Mutating a nanobody against antibiotic biosynthesis monooxygenase

The target is antibiotic biosynthesis monooxygenase from Pseudomonadota: MLNDVAKAHTVVAILQAAEGKEEALKQALIEVIEPSRKEKQCIEYKLHQDKNNPGQFILYENWQSAEGHVEQFKKPYITALAEQLKELLAKPYQVFFATELP

The starting nanobody, numbered sequentially like the target, is: EVQLVESGGGLVQAGGSLRLSCAASGFIFGIPWMYWYRQAPGKEREWVAAIDIAGVTVYADSVKGRFTISRDNSKNTVYLQMNSLKPEDTAVYYCNVLVITRDGRAEHYWGQGTQVTVSS

Modelled complex:
């Protein structure tokens, strides 16, 4: 009971830019950082660039609930990102959902 | 239990069009990704197209400009509009969905496949 209410919902997404689209993908992802962090349900939202593969980016996110994360997809800034990403990704981004271990 | 039902396959002449659909049913908290794959006789299954819950689309190079993936989140259904079909597109087409389960895990589910045959 208490653990269910207290547990954050962790999301890790790994995005690979299409060839020649690395900088464009980077900038598109940077633009959603601040709006994402302002979401009431968002605990943490961080973007990383892979040091060995500069076209690969990693989002590390913590949300108060899985529901809070799913509701973000409806926001205008996310649907705008989705339109940009149609030409920027080499493959579907990978996503992991996790619970932090003590 | 999540179940997938594909439809829309068939026999079509080169240059023609087909529209595939795949409906997911069962208890579904969310579907982050929906995919189409295909497998031609004697070949490995290959990814064709994907669409995420927000509408991000990604296509394999071999189908860009000819195929369009779309989804209807209210029906948990994914579509593949296939235009300008070529004999090389002949394959069994499979839908796959990544479903968020009640406990917050993500699991892939596969459909049974639908045959698309493009005659020259």

All structures and effects on binding described here come from computation, and none has been measured.

Is the F29L variant worth synthesizing if the goal is tighter binding? Likely so, since it is predicted to beat the starting design. In the binder's CDR1, F29 rests against the target's helical residues A66 and E67, whereas leucine keeps only E67. The contacts do not explain the gain, but F29L is carried forward into the running best.

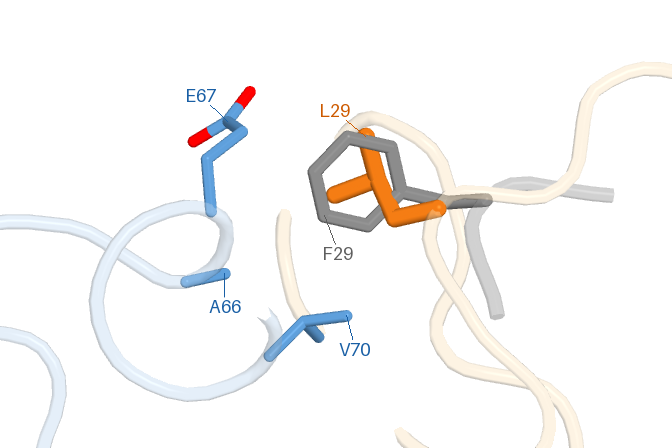
F29L beside target residues A66, E67 and V70, with the old side chain gray, the new one orange and the target's residues blue. The close-ups each come from a single predicted structure, whose polar contacts are dashed; the text follows the consensus of the predictions, so the two can differ.

What is the binding outcome of I100L? A large predicted improvement. Both side chains at this CDR3 position lie against F97, on a target strand. They are equally large and similarly hydrophobic, so the difference may be shape: leucine branches farther from the backbone and may fit the aromatic ring better. The mutation is kept.

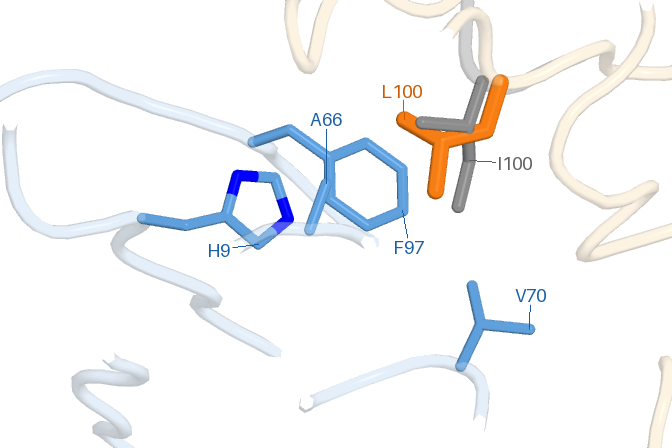
I100L with target residues H9, A66, V70 and F97.

Is the effect of G30A on affinity positive, negative or null? Positive, according to the prediction. Glycine at this CDR1 position has no lasting contact with the target, while alanine's methyl group meets the target's V70. It probably adds a little hydrophobic burial and may also stiffen the loop. G30A joins F29L and I100L in the running best.

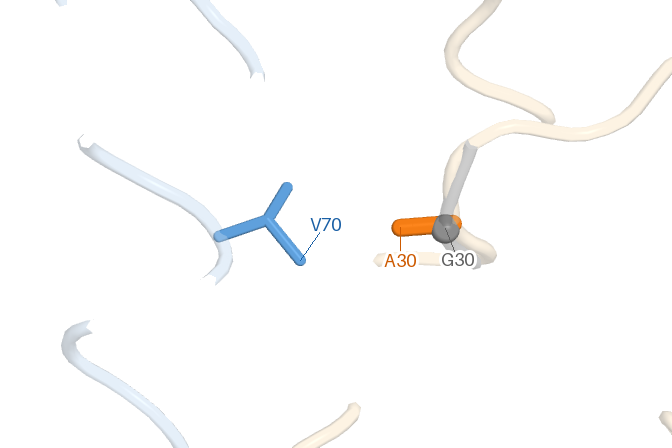
G30A next to the target's V70.

Is L29S likely to strengthen binding? No, it is predicted to weaken it greatly. In the running best, the binder's L29 now lies across the target's A66, E67 and V70. Serine loses all of these, probably because it is too short and polar to cover the helix. A salt bridge that has formed between the binder's R102 and the target's E67 also disappears. L29 stays.

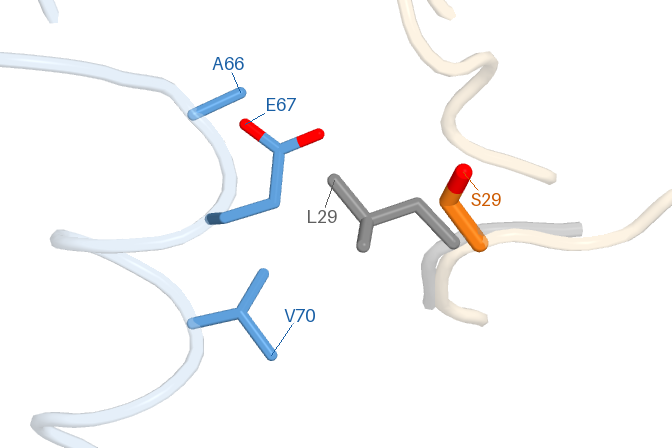
L29S with target residues A66, E67 and V70.

Does G55Y make the binder–target association less stable? No, predicted stability is about the same. The binder's G55, in CDR2, only grazes the target's A82 and K86, and tyrosine merely brushes K86. The ring seems to find no surface to bury itself against, and the mutation is not adopted.

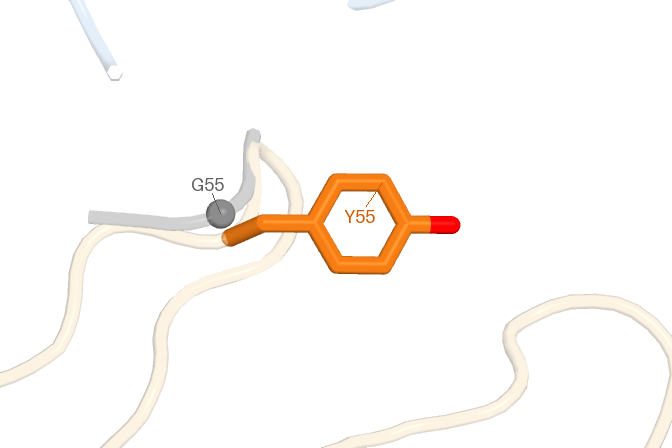
G55Y, with no target residue near enough to be drawn.

Is the D52Y variant a stronger binder than the running best? No, it is predicted to be much weaker. Aspartate at this CDR2 position touches and hydrogen-bonds to Y93 in a target loop, and tyrosine does both too. However, the binder's P32 loses contact with the target's F97, suggesting that the bulky ring disturbs the neighboring fit. D52 is retained.

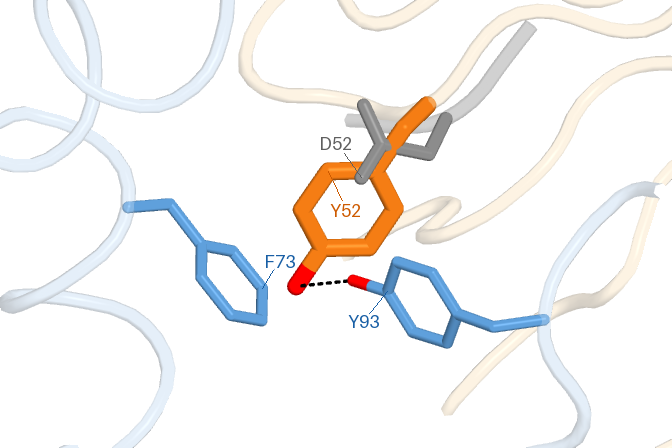
D52Y with target residues F73 and Y93.

Would G55Q be worth making for tighter binding? Probably not, as predicted binding looks unchanged. Glutamine skims the target's K86, gives up glycine's faint contact with A82, and leaves the binder's V58 out of touch with the target's L89. With neither an aromatic nor a flexible polar side chain making a difference, position 55 appears peripheral. Glycine remains.

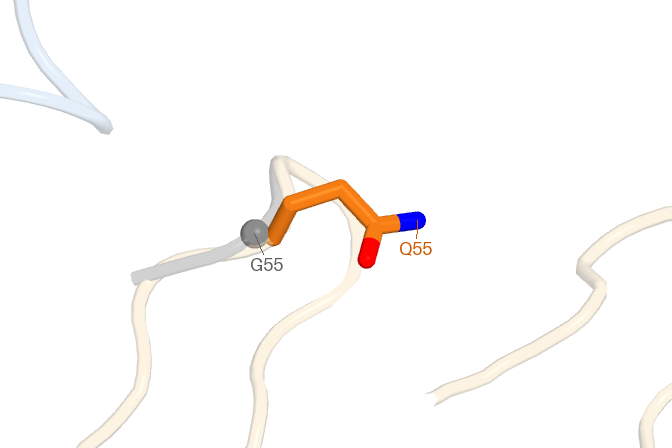
G55Q, where no target residue lies close enough to be shown.

What does L98A do to binding? It brings a large predicted reduction. The binder's L98, in CDR3, has only glancing contact with the target's V95 and F97. Alanine loses this, and the bridge from the binder's R102 to the target's E67 goes too. So large a cost for so little direct contact suggests that leucine supports the shape of the binding loops. It is left in place.

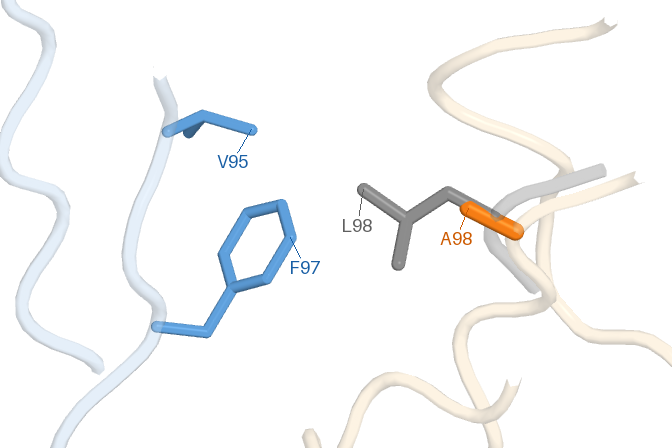
L98A with target residues V95 and F97.

Is the effect of L29F on affinity positive, negative or null? Null, in the model. Phenylalanine covers the target's A66, E67 and V70 just as leucine does. Leucine's earlier advantage does not reappear alongside I100L and G30A, so a preference at one position can apparently depend on the rest of the binder. The running best keeps L29.

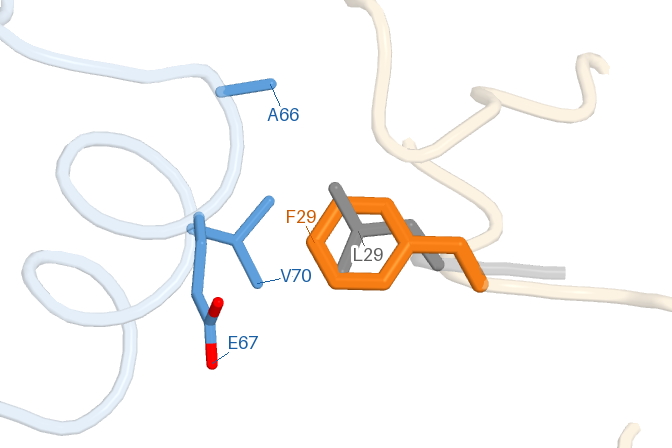
L29F with target residues A66, E67 and V70.

Is L29V likely to strengthen binding? No, the prediction is for weaker binding. Valine loses leucine's contacts with the target's A66 and V70 and only just reaches E67. It is hydrophobic but shorter, so reach seems to matter here as well as oiliness. The mutation is discarded.

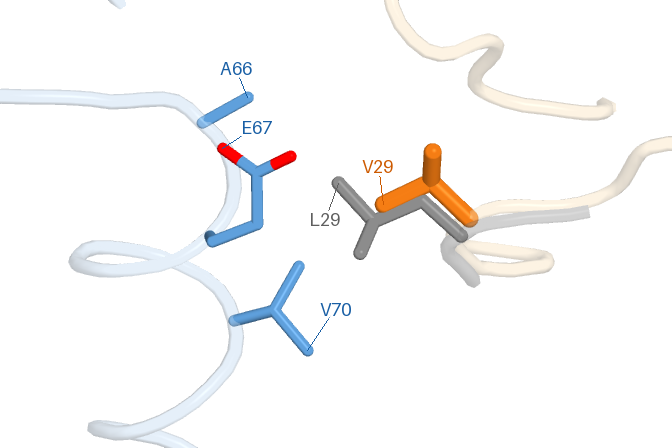
L29V with target residues A66, E67 and V70.

Does I53T make the association less stable? Yes, the modelled association becomes far less stable. The binder's I53, in CDR2, sits against F73 on a target helix. Threonine still touches that ring, but it is smaller and carries a hydroxyl, which probably makes it a poorer partner for a nonpolar surface. The binder's R102 also loses its bridge to the target's E67. Isoleucine stays.

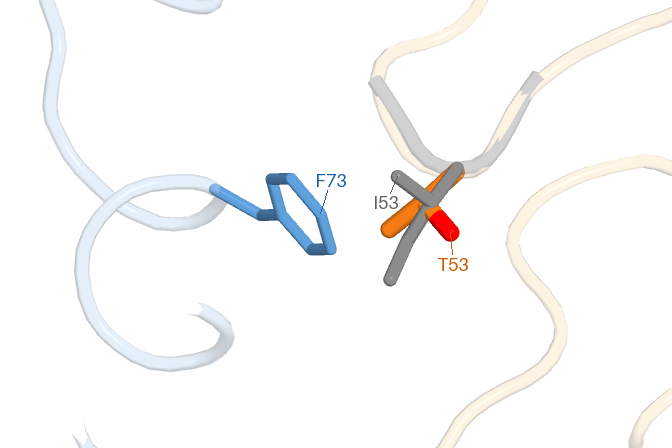
I53T beside the target's F73.

Is the L100Y variant a stronger binder than the running best? No, it is expected to be far weaker. Where leucine contacts the target's F97, tyrosine also touches H9, A66, H69, V70 and F73 and hydrogen-bonds to both histidines. Meanwhile, the binder's R102 parts from the target's E67. The ring may be crowding this site or burying its hydroxyl at a cost, so a wider set of contacts need not mean a better fit. L100 is kept.

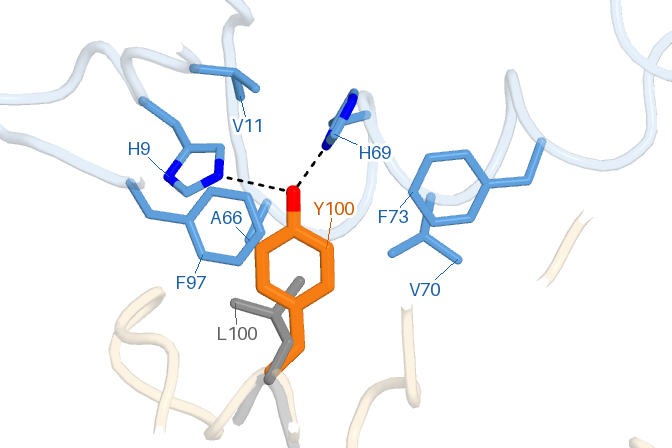
L100Y among target residues H9, V11, A66, H69, V70, F73 and F97.

Is the A106N variant worth synthesizing for tighter binding? Probably not, because computed binding hardly moves. Alanine and asparagine at this CDR3 position both touch the target's F97. The bridge between the binder's R102 and the target's E67 is lost here too, which cautions against blaming that loss alone for the declines in other variants. A106 remains.

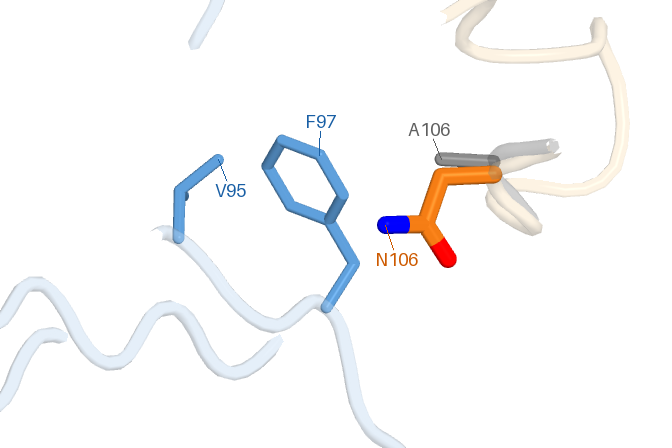
A106N with target residues V95 and F97.

What is the binding outcome of L100S? A predicted reduction. Serine still touches the target's F97, but presumably covers less of the ring than leucine and offers it less nonpolar surface. The cost is smaller than with tyrosine, hinting that underfilling this site is tolerated better than overfilling it. The running best is unchanged.

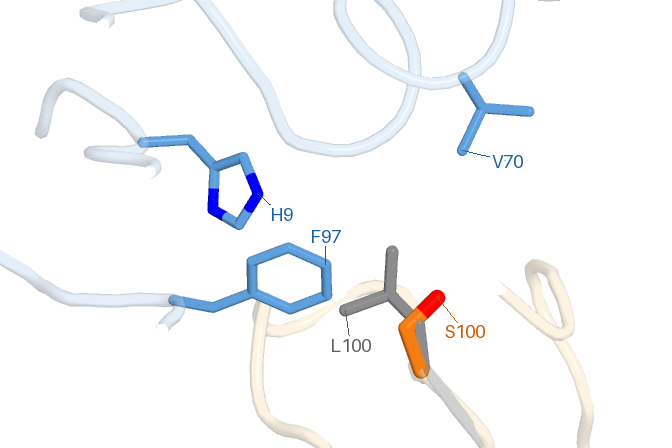
L100S with target residues H9, V70 and F97.

Does L98I have a positive, negative or null effect on affinity? The predicted effect is strongly negative. Isoleucine loses leucine's light touch on the target's V95 and F97. Elsewhere, the binder's L29 separates from the target's V70, and its R102 from the target's E67. Since both alanine and an isomer of leucine are costly, leucine's particular shape probably helps position the loops. L98 stays.

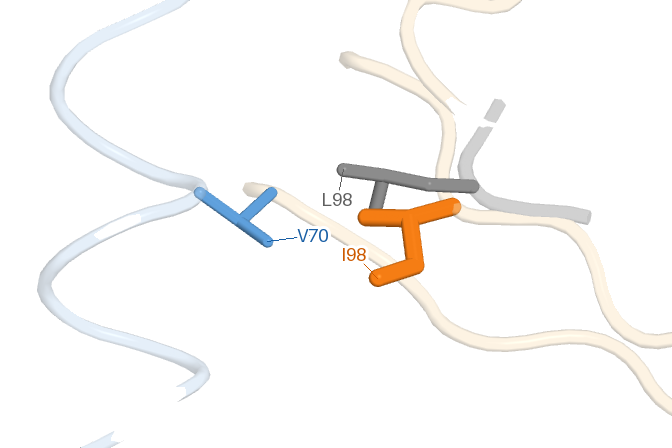
L98I, with the old binder laid onto the new pose and the target's V70 drawn.

Is L29I likely to strengthen binding? No, it is predicted to weaken it. Isoleucine keeps contact with the target's E67 but loses A66 and V70, and the binder's R102 no longer pairs with E67. Like valine, it branches next to the backbone, which may keep it from lying across the helix as leucine and phenylalanine do. It is not adopted.

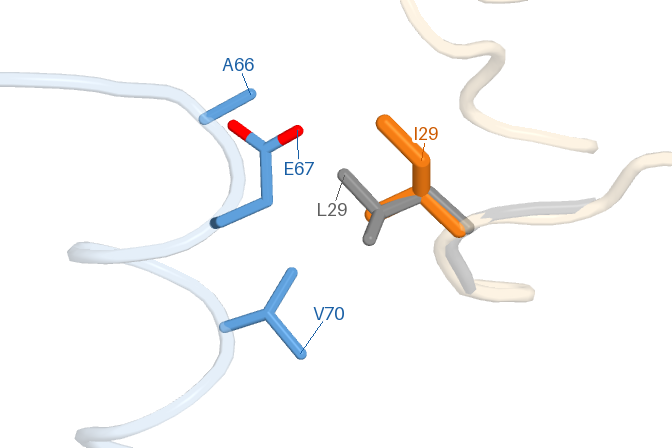
L29I with target residues A66, E67 and V70.

The best design overall is F29L+G30A+I100L, which has a confidently modelled interface and is predicted to bind far better than the starting nanobody. Its sequence is: EVQLVESGGGLVQAGGSLRLSCAASGFILAIPWMYWYRQAPGKEREWVAAIDIAGVTVYADSVKGRFTISRDNSKNTVYLQMNSLKPEDTAVYYCNVLVLTRDGRAEHYWGQGTQVTVSS

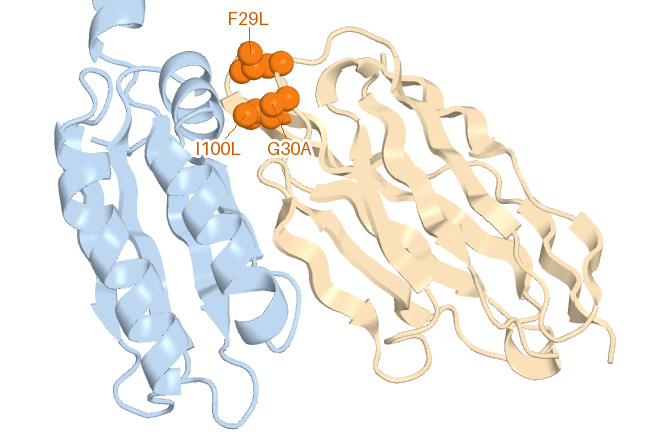
The whole final complex, with the target pale blue, the binder pale orange and the side chains that differ from the start as orange spheres.

For this target, the predictions favor nonpolar side chains of well-matched shape. Against the target's F97, binder position 100 does best with leucine, ahead of isoleucine, serine and tyrosine. The target's helical patch of A66, E67 and V70 calls for leucine or phenylalanine at binder position 29 and prefers alanine to glycine at 30. The binder also does best keeping I53 against the target's F73, the compact D52 bonded to the target's Y93, and L98 as a likely support for its loops.

The binder's P32, W33, Y35, W47, A50, V56 and V58 complete the modelled interface, largely around the target's P92 and Y93, though their preferences are untested. So is that of the binder's R102, whose salt bridge appears dispensable in at least one variant. The mutations tried at binder positions 55 and 106 offer no predicted gain. The predictions argue against tyrosine at binder positions 52 and 100, small polar residues at 29, 53 and 100, side chains that branch next to the backbone at 29 and 98, and shortening L98 to alanine.